# Reading a Minibinder Interface on a DUF4402 Protein

The surface covered by this minibinder is a patch of strands and connecting loops, with charged, polar and hydrophobic side chains close together. It belongs to a DUF4402 domain-containing protein from Pseudoalteromonas. All structures and outcomes here are computed rather than measured, and real binding may differ.

Target sequence: MKCTSWFLLLMLLCIPYSKGIEIDPLNFGIIVIPDNSKPHTLVLSANNTSRSDSLHILQTGNPAKLLFENLPARKQVFFSDNAAATRLTSPYTGNYFTIDTLLYRNSVFTDEVGAVLLSVGAQISTSGNAMSYNDGAYSGLIEVTLSY

Starting binder sequence: MSKKFSKEEIIEGLRNIAKSFVDSRKNFPEVDMEDLKNQLKGFFGPETMAAVEKLLKKDGEEVLEELYDLLKDDPDGDEVMSYLKEFYEEANQ

A model of the two together, with the target as the first chain:
Amino acid sequence: MKCTSWFLLLMLLCIPYSKGIEIDPLNFGIIVIPDNSKPHTLVLSANNTSRSDSLHILQTGNPAKLLFENLPARKQVFFSDNAAATRLTSPYTGNYFTIDTLLYRNSVFTDEVGAVLLSVGAQISTSGNAMSYNDGAYSGLIEVTLSY
Amino acid sequence: MSKKFSKEEIIEGLRNIAKSFVDSRKNFPEVDMEDLKNQLKGFFGPETMAAVEKLLKKDGEEVLEELYDLLKDDPDGDEVMSYLKEFYEEANQ
């Protein structure tokens, strides 16, 4: 068997790094859902404000804090994500929340040492499927990508 | 090795960061002066930020005039200038 992958390894080294280090996870807090006959929204801003049209917020959450390092200093960088329609789920129920969108600055400048700390909020919705929610934790996974 | 900023580079940095801040407010109106100040501190770093503050105390009106000239044709220029003036006033208290 002949190995022909030498130049392919060099191409992989040229792919820009795009993932950050999670300093703080995105946390929506503790809420009460009095009615799930239709979807209701919760908005957690990147500036740590929470609001909802009809959900009761017992404890506020916090936006995510994502640290990106080893970038060019004082460089404008841009962010994107794949979070829309991702579900927040629990192993103990079929009910869920849907991430409608993430909320963050589209671009920032890196600092003098080539780092940036991005705050990430989100809008989420209840399922609206008329089923109640079991008490407990609901979670999901999102990915935020940096380019420049 | 820290970068030394000329007066012109400080003015360009102030404009670029304040424009980026105002752009962000289009989607996130809750960002405030504290966010702008943190972005400036990160961009310039502590040594340069001290030089920026000294420049604003010494020649701040000239700096604001130059910023106005750079921003007068920008559609967001008036809003950008209002935040830069607020930053200047806080730096001179």
């Amino acid at each position: 068997m002949k190995c022909t992958s030498w130049f392919l390894l060099l191409m992989l080294l040229c792919i820009p790094y795009s993932k950050g280090i999670e300093i703080d996870p995105l946390n929506f807090g503790i809420i009460v859902i009095p009615d799930n006959s239709k979807p209701h929204t919760l908005v957690l801003s990147a500036n740590n404000t929470s609001r909802s049209d009809s959900l009761h917020i017992l404890q506020t959450g916090n936006p995510a804090k994502l640290l990106f390092e080893n970038l060019p200093a004082r460089k404008q960088v841009f962010f994107s994500d794949n979070a829309a329609a991702t579900r927040l789920t629990s192993p103990y129920t079929g009910n869920y929340f849907t991430i409608d969108t993430l909320l963050y600055r589209n671009s920032v400048f890196t600092d003098e040492v080539g780092a940036v700390l991005l705050s990430v909020g989100a809008q989420i919705s209840t399922s609206g499927n008329a089923m109640s929610y079991n008490d407990g934790a609901y979670s999901g996974l999102i990915e935020v990508t940096l380019s420049y | 090795m820290s970068k030394k900023f000329s007066k012109e580079e400080i003015i360009e940095g102030l404009r670029n960061i304040a424009k980026s801040f105002v752009d962000s407010r289009k989607n996130f109106p809750e960002v405030d002066m504290e966010d702008l100040k943190n972005q400036l501190k990160g961009f310039f770093g502590p040594e340069t930020m001290a030089a920026v503050e000294k420049l604003l105390k010494k020649d701040g009106e000239e700096v604001l005039e130059e910023l106005y000239d750079l921003l007068k044709d920008d559609p967001d220029g008036d809003e950008v200038m209002s935040y830069l003036k607020e930053f200047y006033e806080e730096a001179n208290q």

At the start, the binder's first two helices meet target residues R74, R105, F109 and E112, while the loop between them reaches target N47 and the stretch from L103 to R105. Each trial mutates the best design so far, called the reference, and is compared with it.

## Trial 1: F28N

F28N is predicted to boost binding and enters the reference. In the binder's loop, phenylalanine lies against target L103, Y104 and R105, whereas the smaller asparagine only grazes target A46, L103 and Y104. Meanwhile, binder E30 gains hydrogen bonds to target S45 and T49 and a salt bridge to target R51. Removing the ring may let the loop settle where these polar contacts can form.

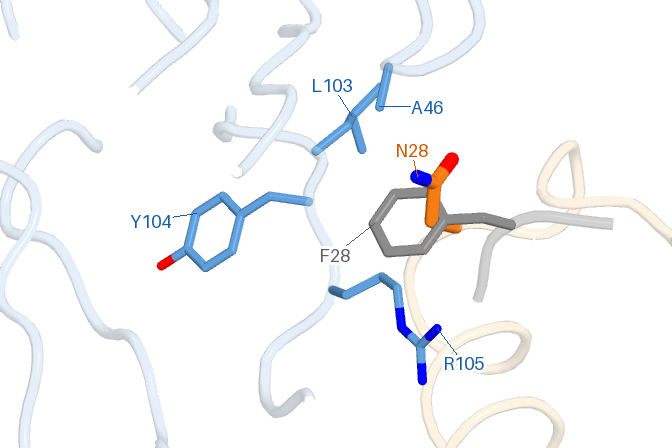
F28N beside target A46, L103, Y104 and R105, with the old side chain gray, the new one orange and target residues blue. Throughout, dashed lines are the polar contacts of just the one model drawn; the text follows the consensus of the predictions, so the two can differ.

## Trial 2: F43T

With F43T, predicted binding is greatly reduced, so the reference stays. Binder F43, in helix 2, rests against target R74 and F109 and hydrogen-bonds to R74 through its backbone. The variant cannot be placed reliably on the target. Short, branched threonine probably cannot cover the surface that the ring covers.

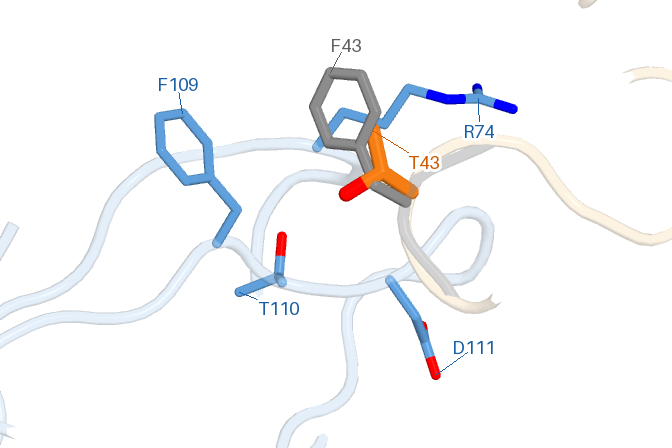
F43T overlaid on the reference pose, near target R74, F109, T110 and D111.

## Trial 3: S82K

S82K leaves predicted binding essentially unchanged and is not kept. Neither serine nor lysine makes a lasting target contact from this site in binder helix 4. The hydrogen bond from binder Q39 to target R105 disappears, at no evident cost.

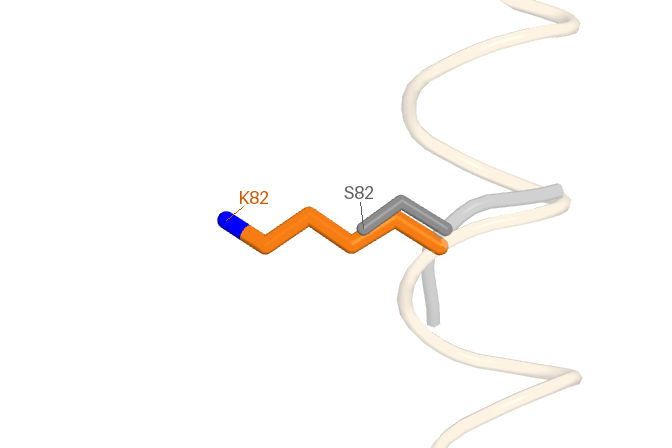
S82K, with no target residue near enough to show.

## Trial 4: F43L+F44W

F43L+F44W is predicted to diminish binding sharply and is set aside. In the reference, both helix 2 residues hydrogen-bond to target R74 through their backbones, and the F43 ring also meets target R74 and F109. The variant has no dependable pose, and this trial alone cannot separate shrinking one side chain from enlarging its neighbor.

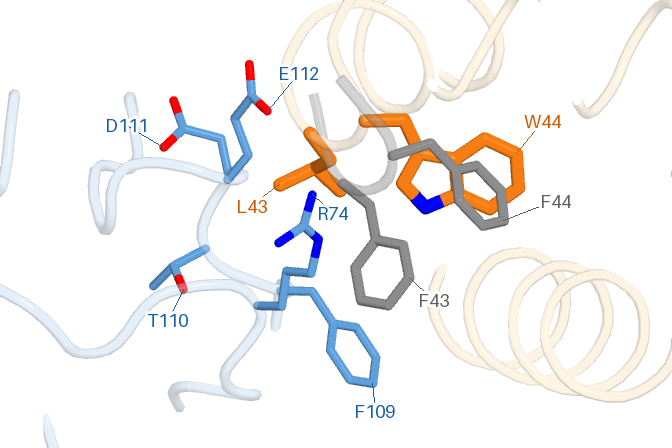
F43L+F44W overlaid on the reference pose, near target R74 and F109 through E112.

## Trial 5: F43Y

Predicted binding is much reduced by F43Y, and the reference keeps phenylalanine. Tyrosine preserves the backbone hydrogen bond to target R74 and the contacts with target R74 and F109. Binder Q39 loses its bond to target R105, but that also happens harmlessly with S82K, so the contacts do not explain the result. The added hydroxyl may be costly to bury.

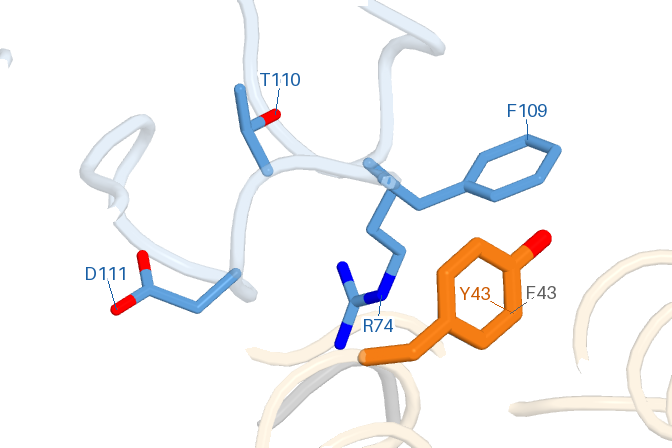
F43Y beside target R74, F109, T110 and D111.

## Trial 6: F43L

F43L alone is predicted to diminish binding severely and is dropped. No reliable pose emerges, even with binder F44 intact. Leucine is hydrophobic but lacks a flat ring, which suggests that the site by target R74 and F109 selects for shape as well as nonpolar character.

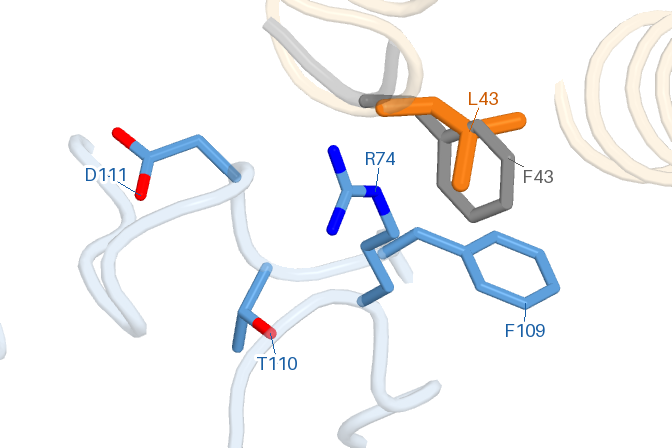
F43L overlaid on the reference pose, near target R74, F109, T110 and D111.

## Trial 7: Q39E+K57A

With Q39E+K57A, predicted binding is improved, and both mutations are carried forward. In binder helix 2, Q39 touches and hydrogen-bonds to target R105. The negatively charged E39 instead forms a salt bridge with it and hydrogen-bonds to the backbone of target F109. Binder V31 also comes against R105, while binder D35 trades its salt bridge with that arginine for a hydrogen bond to target N47.

Position 57, in binder helix 3, makes no persistent target contact before or after. Q39E is therefore the likelier cause, although neither mutation is tested alone.

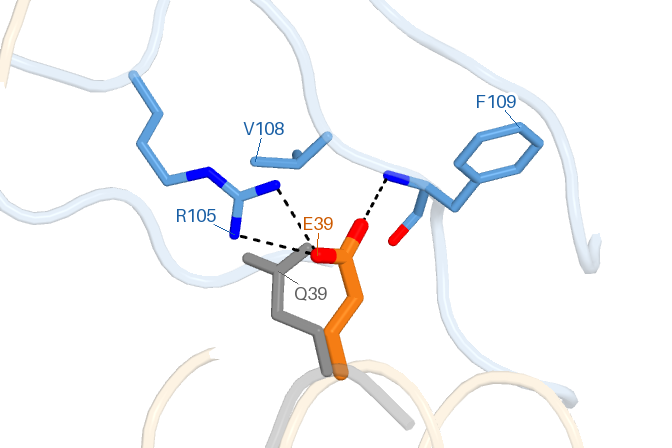
Q39E beside target R105, V108 and F109.

## Trial 8: D32Q

D32Q is predicted to boost binding and joins the reference. The aspartate in the binder's loop only brushes target N47, and glutamine has no consistent target contact. Binder N28, however, now rests against target R105. The benefit may be indirect, with the loss of a charge changing how the loop sits.

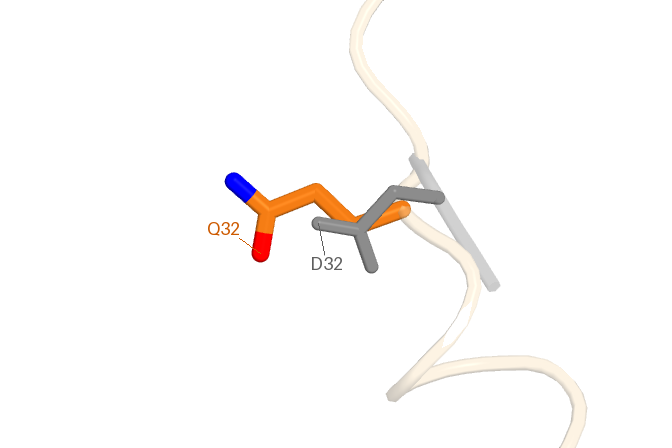
D32Q, with no target residue close enough to draw.

## Trial 9: F21V+S24A

For F21V+S24A, predicted binding is greatly reduced, and the reference stands. Both helix 1 residues originally contact target R105. Valine scarcely reaches it, while alanine keeps contact but loses serine's hydrogen bond to it and no longer meets target S107.

Binder S20 also loses its hydrogen bond to target Q76, binder N27 its backbone bond to target Y104, and binder N28 its contact with R105. Smaller side chains may loosen this whole region, though their shares cannot be separated.

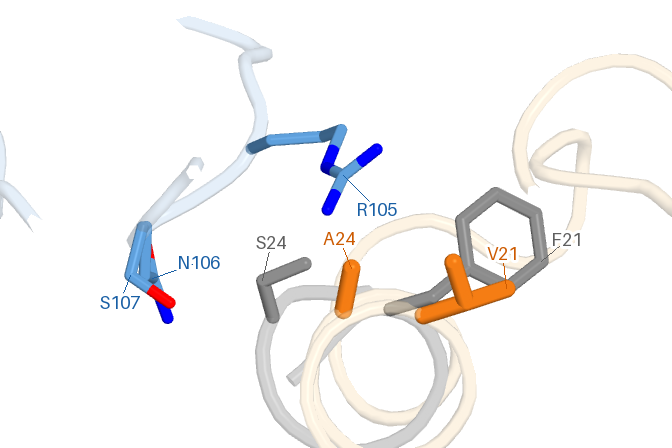
F21V+S24A beside target R105, N106 and S107.

## Trial 10: F43Q

F43Q is predicted to diminish binding strongly and is discarded. The variant's placement is uncertain, so its contacts cannot be read. A flexible, polar glutamine is presumably a poor substitute for a rigid ring against target R74 and F109.

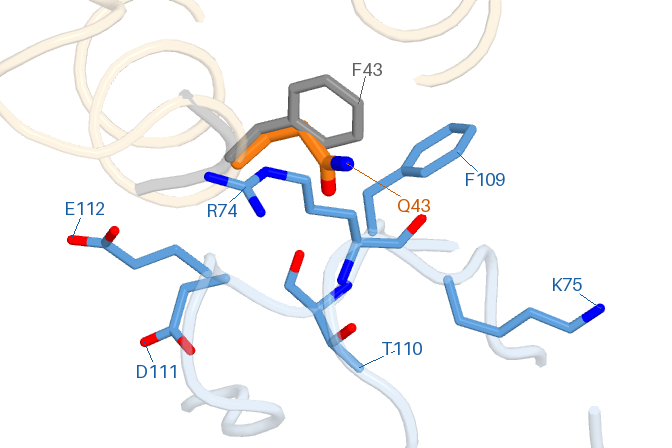
F43Q overlaid on the reference pose, near target R74, K75 and F109 through E112.

## Trial 11: F21V+N27E

Predicted binding is reduced with F21V+N27E, so neither mutation is kept. Binder V21 again makes only slight contact with target R105. In the loop, E27 touches and hydrogen-bonds to target N106, replacing the backbone bond from N27 to target Y104.

Binder S20 switches its hydrogen bond from target Q76 to R105, and binder N16 meets target F109, but binder S24 and N28 lose contact with target S107 and Y104, respectively. The new contacts apparently do not make up for the old.

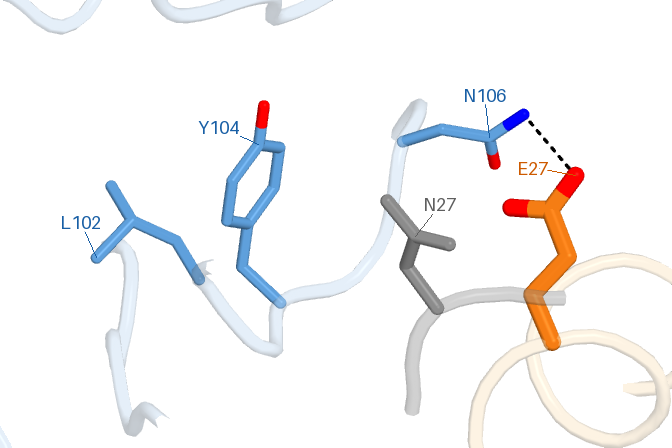
N27E beside target L102, Y104 and N106.

## Trial 12: F43P

With F43P, predicted binding is sharply reduced, leaving the reference as it is. No trustworthy pose is found. Proline removes the aromatic surface facing target R74 and F109, and it may also distort binder helix 2, since it lacks a backbone amide hydrogen.

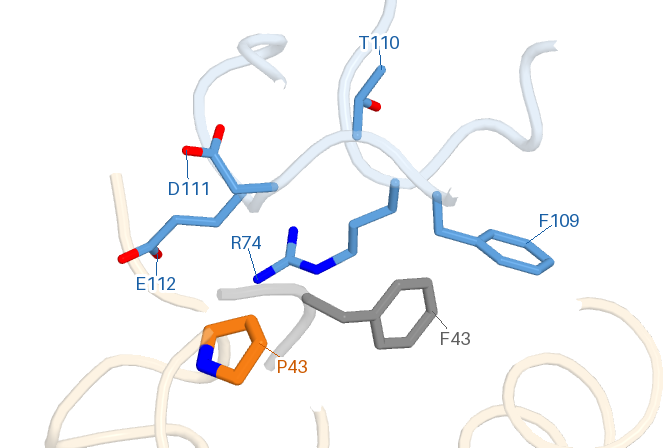
F43P overlaid on the reference pose, near target R74 and F109 through E112.

## Trial 13: S24L

S24L is predicted to diminish binding greatly and is not adopted. Leucine still touches target R105 from helix 1, but serine's hydrogen bond to it and contact with target S107 are gone. Binder F21 loses its contact with R105, and binder N27 its backbone bond to target Y104.

Binder S20 shifts from target Q76 to R105, while binder N16 and E30 gain contacts with target F109 and N47, respectively. This rearrangement suggests that leucine is too bulky for the original fit.

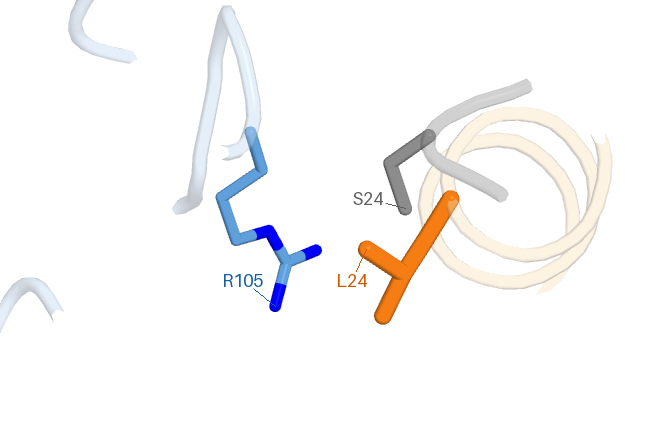
S24L beside target R105, with the reference binder overlaid on the new pose.

## Trial 14: F21V+S24D

F21V+S24D is predicted to diminish binding, and the reference is retained. Binder V21 hardly reaches target R105. Binder D24 forms a salt bridge with that arginine, lies against it and target N106, and hydrogen-bonds to the N106 backbone. However, binder S20 loses its bond to target Q76, and binder N27 and N28 lose their contacts with target Y104.

The penalty is smaller than for F21V+S24A, suggesting that, alongside V21, a polar partner for R105 serves better than alanine.

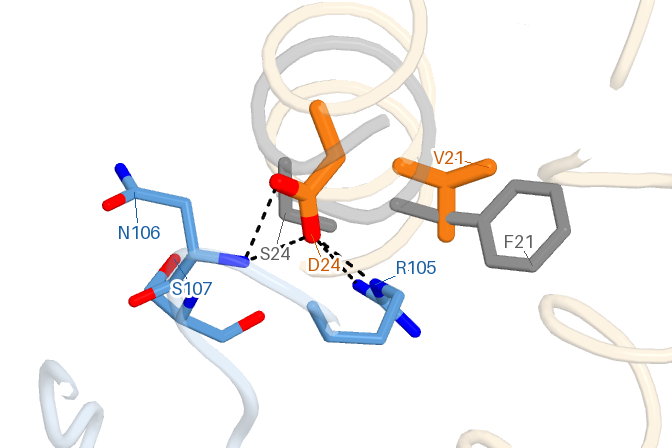
F21V+S24D beside target R105, N106 and S107.

## Trial 15: F44R

Predicted binding is severely reduced by F44R, which is not kept. Binder F44 bonds to target R74 through its backbone, so that contact does not explain why the side chain matters, and the variant has no reliable pose. Arginine may repel R74 or disturb the packing that supports binder helix 2.

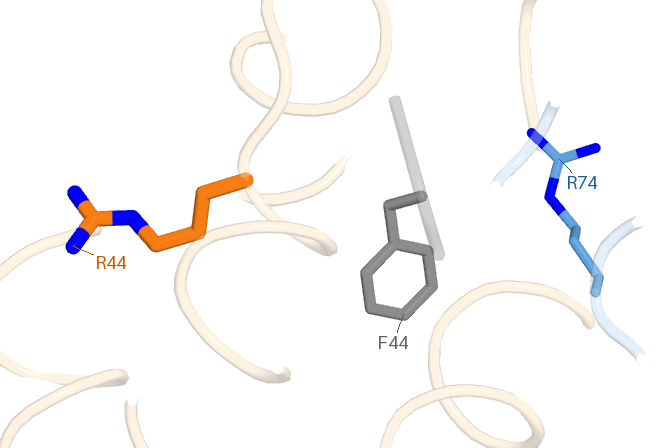
F44R overlaid on the reference pose, near target R74.

## The resulting design and what the target favors

The best design carries F28N+D32Q+Q39E+K57A, and its predicted binding is greatly improved over the start, with a confidently modelled interface.

Final binder sequence: MSKKFSKEEIIEGLRNIAKSFVDSRKNNPEVQMEDLKNELKGFFGPETMAAVEKLLAKDGEEVLEELYDLLKDDPDGDEVMSYLKEFYEEANQ

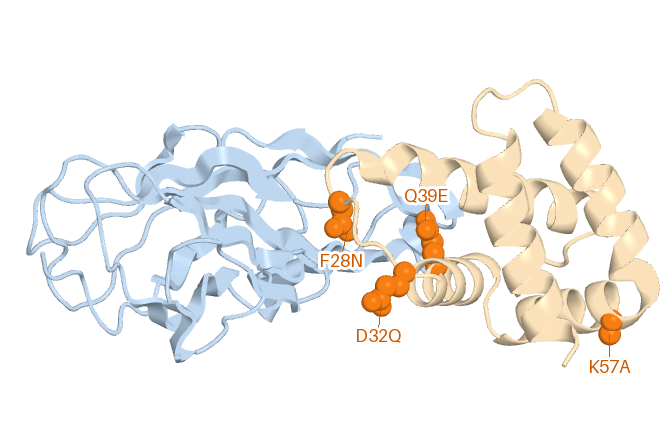
The final complex, with the target pale blue, the binder pale orange and side chains that differ from the start as orange spheres.

At target R74 and F109, the predictions favor phenylalanine at binder position 43, supported by binder F5, I17 and S20. Threonine, leucine, glutamine, proline and even tyrosine all fare far worse there. They also favor keeping binder F44, in a stretch whose backbone bonds to target R74 and E112.

Around target R105, the favored binder has a small hydrogen-bonding serine at 24, an aromatic ring at 21 and a glutamate at 39, although the evidence for the last two comes from paired mutations. In the binder's loop, the predictions prefer neutral, polar residues at 28 and 32, with N27 bonded to the backbone of target Y104 and E30 reaching target S45, T49 and R51.

They argue against replacing binder F43, putting a bulky hydrophobic residue at 24 or arginine at 44, and accepting new contacts that displace the network around target Y104 and R105.